User: What is the target, and where does the binder sit?

Model: It is a DUF1993 domain-containing protein from Pseudomonadota, possibly just one domain of it. The site spans helices, strands and loops, mixing aromatic and charged side chains. All structures and binding effects here are computed, not observed.

User: The target sequence is: MYDAAVTPCVQQLGALVGIIDKAAAHCAANKIEESALLQDRLYPDMFCLARQIRQSADFGMNTGARLAGVTPPATPAVDDTSFAAAKARVETALGFAKSLTRAQVDGAEGKTIAWTAGGNERKLKGNDYVQQFALPNFYFFVTTTYDILRHRGVPIGKRDFLGPINWL

The starting design, an 80-residue minibinder, is: RDYTYAELLAMDDEELDAALKEYYAKAGHAERYEAYASAKGSEDDEFLDGPPNRSAEEKRIIIVQFQEVLREHFGPEYLQ

Here is the predicted structure of the unmutated complex.
């Protein structure tokens, strides 16, 4: 379970830190106010970039945290107004995801994972939780983050999104 | 017609919600407005792809972005 759920979150949160650095550098080089980019949206009624990053961090932590039955660190419930704040948020999430051990997560495949969100109590078998809910949500937000930035001309590509790959 | 930003600044929260509803309908997304309206207070709902609670400033920003999207998708005729 660890390699299927935690490893991809660590990988993508690490890549997201690099993407945020490139977004900040792009703003500095082009005299763009960071708040203008952080408040931008892929479509008007979707989450802004700052919220997409919050959701990426939250799902990046919760994917493994719920399998392990532990509480992730509290982070500010606000949309960040700087890439420095957004980076710190993602680094907190990355540090937490890296702190999870195989012993905390492995064996959860057949266990009932239960949590409450939006006033709803939810339950899934561990494998269904990861495959159907947690990772698809996580990938939705990291991809939307990439897409907003790329659409606005931040010089990022697939290598930035994927992060380092352990080629044989 | 599109509201100017000065007109949007003068609107109260109910007027901004009415304008939001109008622009959702213009974009062909009236059902998405109803989903938004029913989701108010559901900040941590993990099925959302957009904010369930919006500040007055956020509502104005969203309205302006709808105006831009509608101009882009339907051409200059939309502006008249």
């Amino acid at each position: 379970m660890y390699d299927a759920a935690v490893t991809p979150c660590v990988q993508q949160l690490g890549a997201l830190v690099g993407i945020i650095d490139k977004a900040a550098a792009h703003c500095a080089a082009n005299k763009i106010e960071e708040s203008a980019l952080l408040q931008d949206r892929l479509y008007p009624d979707m989450f802004c970039l700052a919220r997409q990053i919050r959701q990426s961090a939250d799902f990046g932590m919760n994917t493994g945290a719920r399998l392990a039955g532990v509480t992730p660190p509290a982070t500010p419930a606000v949309d960040d107004t700087s890439f420095a704040a957004a980076k710190a948020r993602v680094e907190t999430a990355l540090g937490f995801a890296k702190s999870l051990t195989r012993a905390q997560v492995d064996g959860a495949e057949g266990k009932t994972i239960a949590w409450t969100a939006g006033g709803n109590e939810r339950k899934l078998k561990g494998n269904d939780y990861v495959q159907q809910f947690a990772l698809p949500n996580f990938y939705f937000f990291v991809t939307t983050t990439y897409d907003i930035l790329r659409h606005r001309g931040v010089p990022i590509g697939k290598r930035d999104f994927l992060g380092p790959i352990n080629w044989l | 017609r599109d509201y100017t930003y000065a007109e949007l600044l003068a609107m109260d929260d109910e007027e901004l919600d009415a304008a939001l509803k109008e622009y959702y309908a213009k974009a062909g997304h009236a059902e998405r407005y109803e989903a938004y309206a029913s989701a108010k207070g559901s900040e941590d709902d993990e099925f959302l792809d957009g904010p369930p609670n919006r500040s007055a400033e956020e509502k104005r920003i969203i309205i302006v972005q709808f105006q831009e999207v509608l101009r882009e998708h339907f051409g200059p005729e939309y502006l008249q």

How do they meet?

Model: Binder helices surround a target loop containing Y43, P44 and D45. A long binder loop reaches target F47, F133, F140 and the strand residues W115, A117 and R122.

User: Do the binder substitutions E46->A, F47->Y and Q65->L together weaken binding?

Model: Yes, the prediction is a weaker binder. Binder E46 forms a salt bridge with target R66, hydrogen-bonds to W115 and lies against F59, A117 and F133; alanine keeps only F133. Binder Y47 loses phenylalanine's contacts with target R122 and F133, L65 still meets target P44, and the pose shifts. Either loop loss could explain the drop.

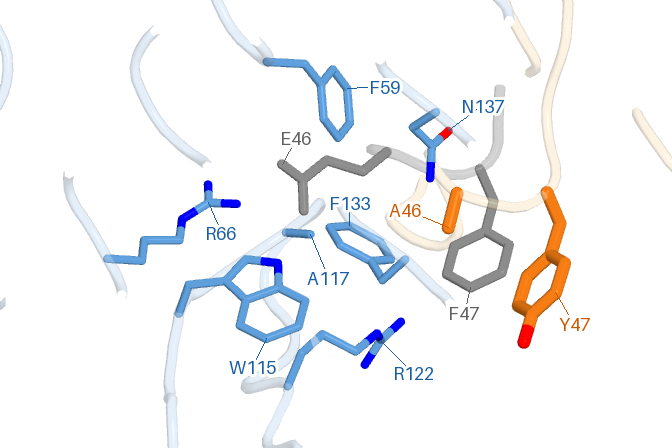
E46->A and F47->Y near target R66, W115 and F133, with old side chains gray, new ones orange and target residues blue. The close-ups each come from a single predicted structure, whose polar contacts are dashed; only those that persist from model to model count as bonds in the text.

User: Claim: the variant with G50->M, E58->W and F66->Y binds about as well as the starting design. True or false?

Model: False; it is predicted to bind far worse, with no reliable pose. Tryptophan cannot replace binder E58's salt bridge to target R41. Methionine may crowd the loop, and tyrosine adds a hydroxyl where binder F66 meets target Y43 and P44.

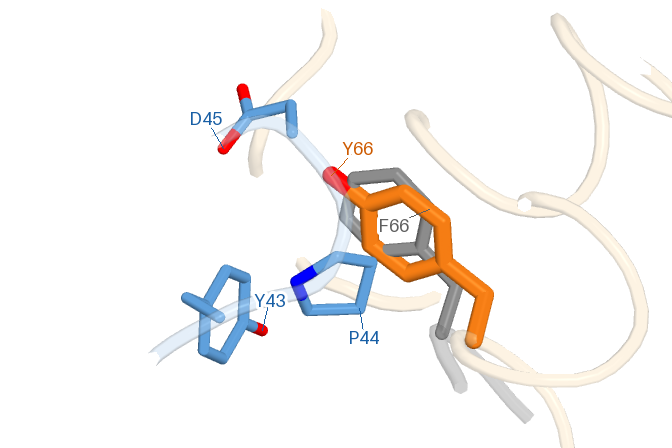
F66->Y beside target Y43, P44 and D45.

User: Is it true that Y24->A with E58->S leaves binding unaffected?

Model: No, predicted binding drops sharply, and the binder's placement becomes uncertain. Binder Y24 rests against target D45, and E58 pairs with target R41. The small replacements probably reach neither partner.

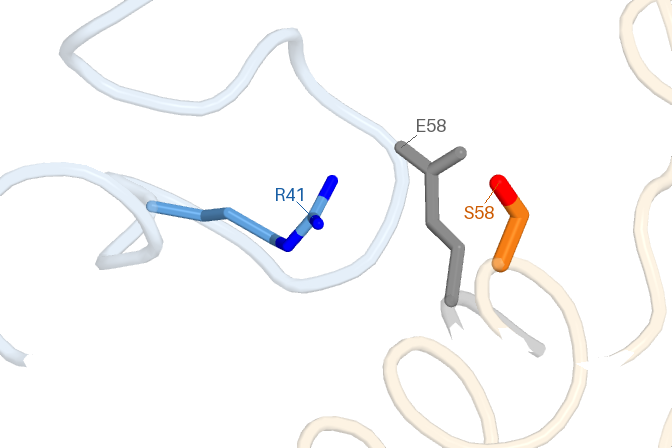
E58->S near target R41, with the variant laid onto the earlier pose.

User: L48->W with D49->R: keep or toss?

Model: Toss; modelled binding is much worse, without a dependable pose. Binder D49 makes a backbone-to-backbone hydrogen bond with target F47 and sits against F140. Arginine could make the same backbone bond, so its length or charge may be at fault, or else tryptophan's bulk.

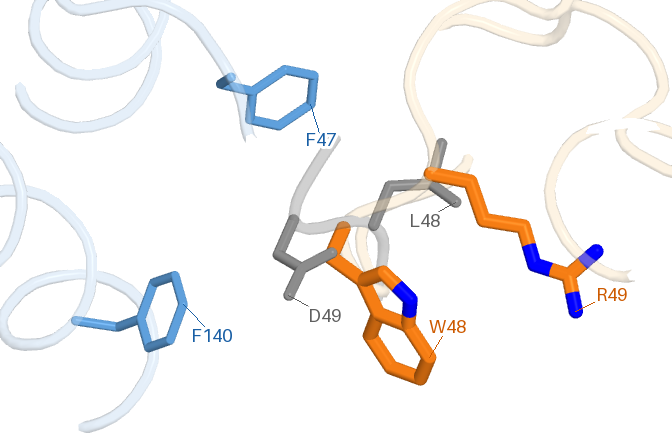
L48->W and D49->R near target F47 and F140, superimposed on the earlier pose.

User: Evaluate F47->L with L48->H: better binder, worse or equivalent?

Model: Better, by prediction, and this becomes the best design so far. Binder L47 touches target R122 and F133 more lightly than phenylalanine, while H48, like leucine, only grazes target F47 and F141. Binder E43 gains contact with target G118 and a hydrogen bond to the G119 backbone. The loop may settle better, though the substituted residues' own contacts don't explain the gain.

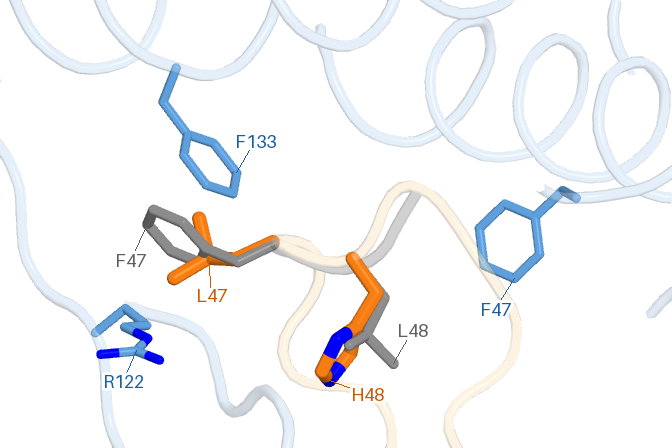
F47->L and L48->H with target F47, R122 and F133.

User: Does adding D49->M, G50->I and R54->T make a weaker binder?

Model: Yes, far weaker in the prediction, with no convincing pose. Binder G50 and R54 only skim the target, but glycine allows backbone shapes that branched isoleucine resists. That, or replacing binder D49, could disturb the loop along target F47.

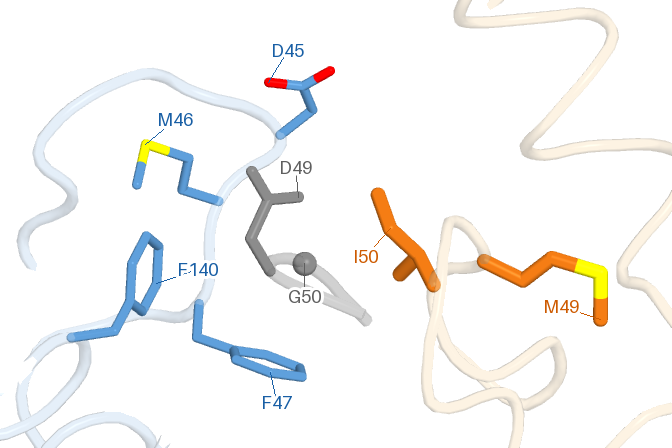
D49->M and G50->I near target M46, F47 and F140, overlaid on the earlier pose.

User: Claim: D49->W, I61->L and I62->W bind about as well as the best design so far. True or false?

Model: False; computed binding is far worse, and no pose is trustworthy. Binder I62 fits against target R41 and P44, and D49 against target F140. Tryptophan may be too large for either spot, while the leucine is a mild change at a marginal contact.

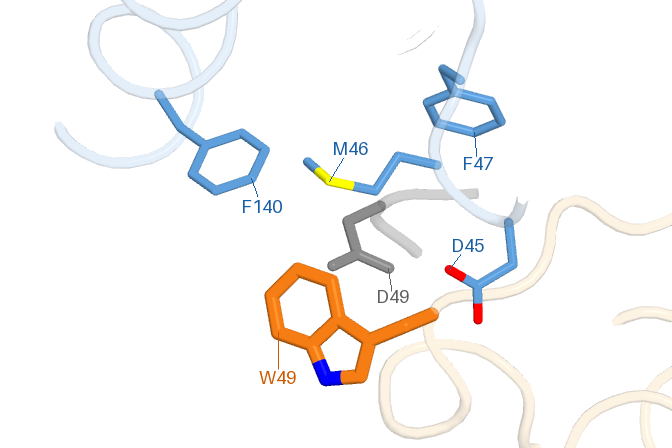
D49->W near target F47 and F140, laid onto the earlier pose.

User: Is it true that E43->Y, E46->G and I61->L leave binding unaffected?

Model: No, it is expected to fall steeply. Binder G46 makes a backbone hydrogen bond to target N137 but gives up all of glutamate's contacts. Binder Y43 loses target G118 and G119, and L61 remains marginal. Binder D44 and D45 also lose their bonds to target G118 and R122, suggesting the loop has slipped.

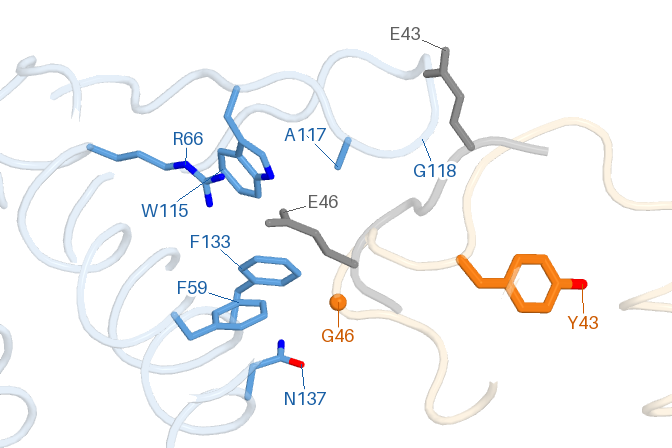
E46->G and E43->Y near target R66, W115, G118 and N137.

User: E46->R with F66->L: keep or toss?

Model: Toss; predicted binding is far worse, with the pose unresolved. Arginine would put a positive charge near target R66, where glutamate offers a complementary one. Leucine also removes the binder's ring from target Y43 and P44, so repulsion may be only part of the cause.

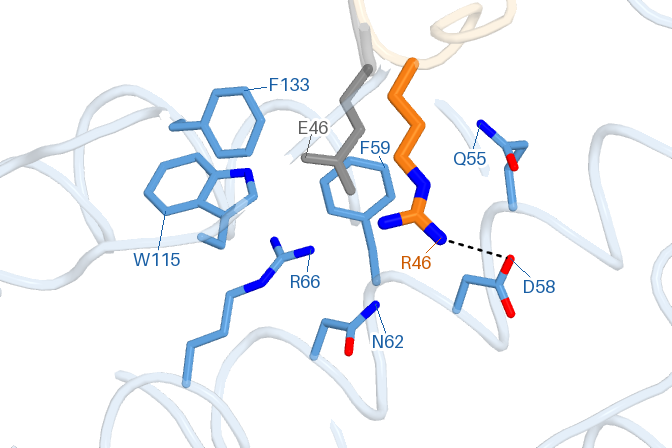
E46->R among target F59, R66, W115 and F133.

User: Evaluate D44->N, P51->L and I61->A: better, worse or equivalent?

Model: A worse binder, as modelled. Binder N44 keeps the backbone bond to target G118 but, being neutral, loses aspartate's salt bridge with target R51. Binder L51 meets target F47 less closely than proline, and A61 loses a faint contact with target Q39 and R41. These losses may add up.

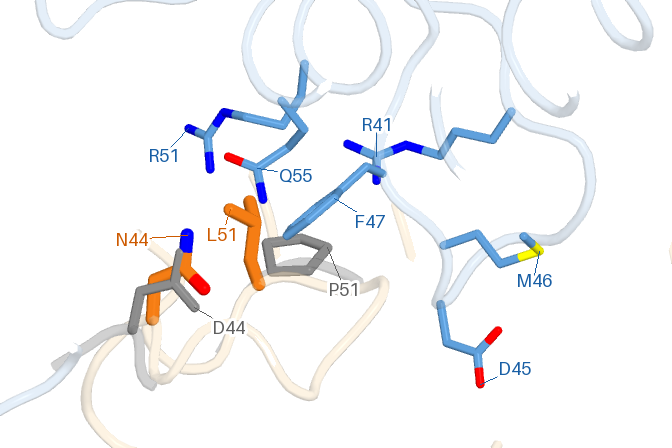
D44->N and P51->L near target F47, R51 and Q55.

User: Would D44->E, D49->R and Q65->H weaken the binder?

Model: Yes, greatly, according to the prediction, which finds no secure pose. Glutamate preserves binder D44's charge but lengthens its reach. Histidine may not reproduce binder Q65's hydrogen bond to the target Q39 backbone. Binder D49 is also replaced again, so the cause stays ambiguous.

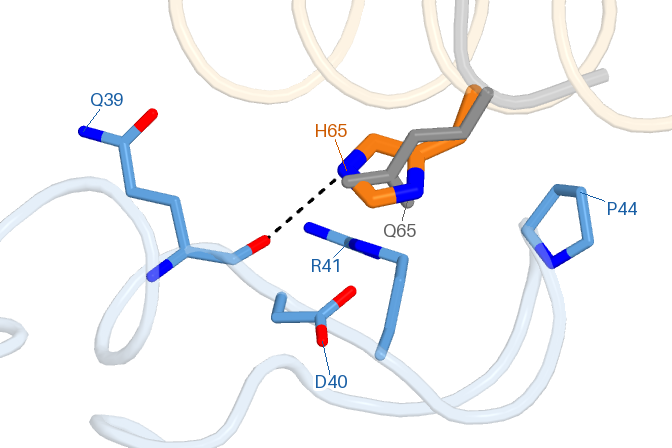
Q65->H beside target Q39, R41 and P44.

User: Claim: H29->L, P52->I and H73->Q bind about as well as the best design so far. True or false?

Model: False; the variant is predicted to bind better, and all three carry forward. Binder L29 gives up histidine's hydrogen bond to target Y43 but lies against both Y43 and D45. Binder Q73 now hydrogen-bonds to that tyrosine and rests on it, where histidine had no steady contact. Binder position 52 has no steady contact either way, while Q65 gains a hydrogen bond to target R41. Giving the tyrosine both a nonpolar neighbor and a polar partner plausibly helps.

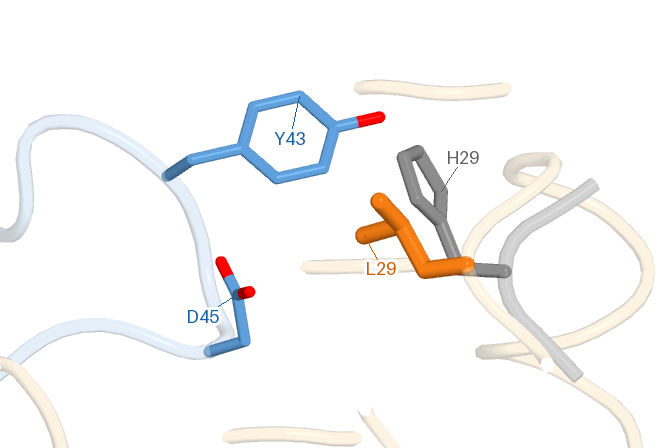
H29->L beside target Y43 and D45.

User: Is it true that L29->W with D45->W leaves binding unaffected?

Model: No, computed binding falls a long way, and the pose is in doubt. Replacing binder D45 removes a salt bridge with target R122, and tryptophan may overfill leucine's space beside target Y43.

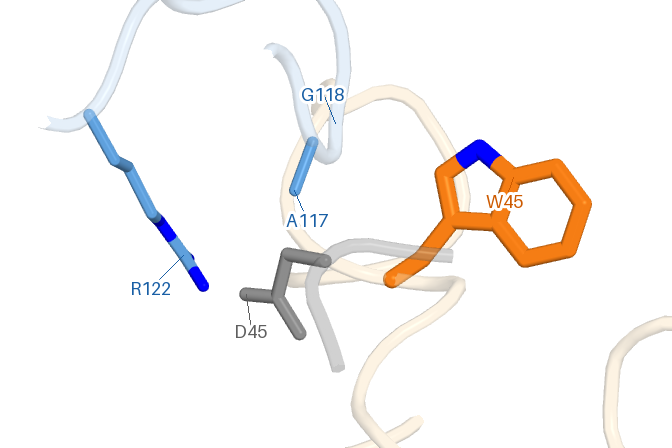
D45->W near target A117, G118 and R122, superimposed on the earlier pose.

User: P51->Q with R71->H: keep or toss?

Model: Either; predicted binding is about the same, so the best design so far stands. Binder Q51 keeps proline's contact with target F47 and adds a hydrogen bond to target R51. Binder position 71 has no steady contact before or after. An extra hydrogen bond need not pay, perhaps because water already satisfies those groups.

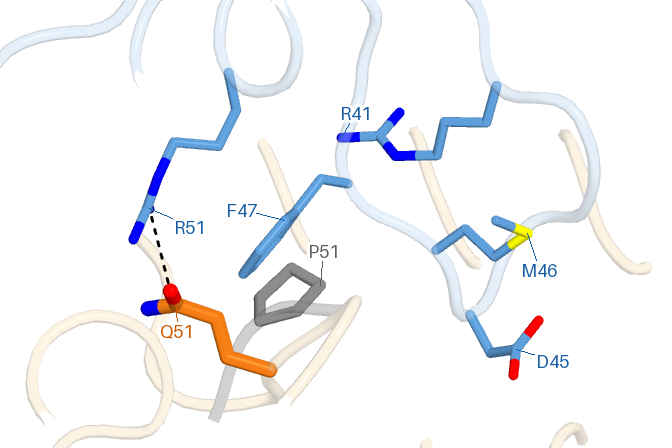
P51->Q near target F47 and R51.

User: Evaluate D45->Y with D49->L: better, worse or equivalent?

Model: Far worse in the model, with no reliable placement. Tyrosine cannot form binder D45's salt bridge to target R122, and leucine replaces binder D49 beside target F47 and F140. The loop may need these short acidic side chains.

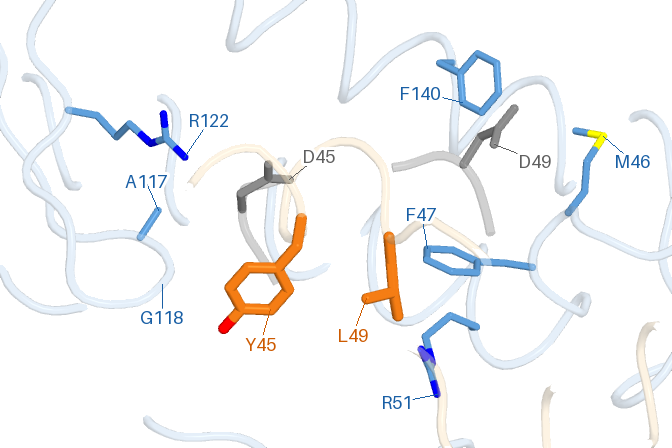
D45->Y and D49->L near target F47, R122 and F140.

User: Do P51->Q, R54->T and I61->Q make a weaker binder?

Model: Not weaker; stronger, the prediction says, making this the best design so far. Binder Q51 again meets target F47 and R51, and T54 drops a faint contact with target D45. Binder Q61 hydrogen-bonds to target Q39, which isoleucine only brushes. Since P51->Q brought no gain alongside R71->H, the new bond at 61 is a plausible contributor, though no variant isolates it.

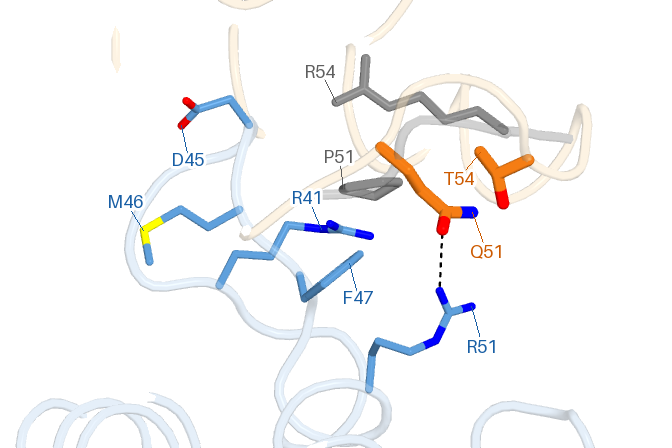
P51->Q and R54->T near target D45, F47 and R51.

User: Claim: Y24->F, L29->I and E43->D bind about as well as the best design so far. True or false?

Model: False; modelled binding is worse. Binder F24 still meets target D45, and I29 still meets target Y43 and D45. Binder position 43 trades a light touch on target G118 and G119 for one on R51. These small contact changes don't explain the drop.

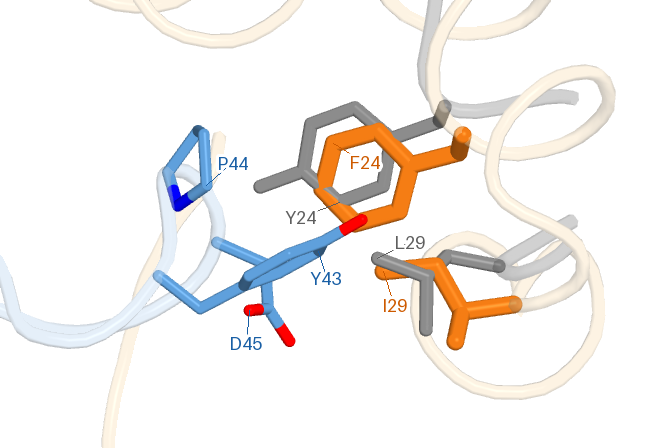
Y24->F and L29->I around target Y43, P44 and D45.

User: Is it true that H48->G, Q51->M and Q73->R leave binding unaffected?

Model: No, predicted binding drops. Binder M51 loses the hydrogen bond to target R51 and most contact with target F47. Binder R73 still hydrogen-bonds to target Y43 but no longer lies against it. Binder G48 remains peripheral, though it may loosen the loop. These losses seem to outweigh small gains elsewhere.

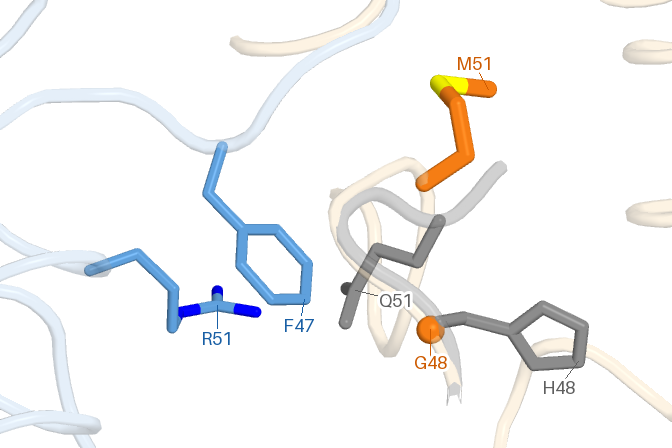
Q51->M and H48->G near target F47 and R51.

User: Which design is best overall?

Model: The one carrying H29->L, F47->L, L48->H, P51->Q, P52->I, R54->T, I61->Q and H73->Q. It is predicted to bind far better than the start, with a confidently modelled interface.

Its sequence is: RDYTYAELLAMDDEELDAALKEYYAKAGLAERYEAYASAKGSEDDELHDGQINTSAEEKRQIIVQFQEVLREQFGPEYLQ

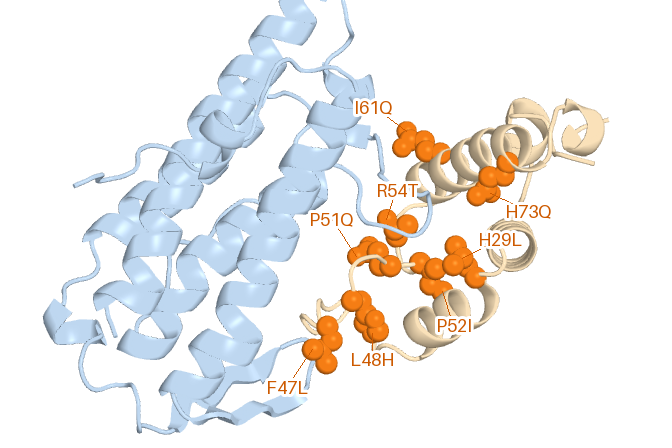
The final complex, with the target pale blue, the binder pale orange and side chains that differ from the start as orange spheres.

User: What does this target want from a binder?

Model: The predictions favor an acidic binder loop. Binder E46 pairs with target R66 and W115, while D44, D45 and D49 make backbone bonds to target G118, R122 and F47, respectively. Leucine at binder 47 and histidine at 48 do well together, and glutamine suits binder 51, between target F47 and R51.

Around target Y43, P44 and D45, they favor the binder's largely nonpolar Y24, L29, I62, F66 and V69, edged by polar partners: binder Q73 for target Y43, Q61 and Q65 for target Q39, and E58 for target R41.

They disfavor replacing binder E46, D49 or E58, enlarging G50, and putting tryptophan into the interface. Because substitutions always come in groups, these preferences are inferences from combinations.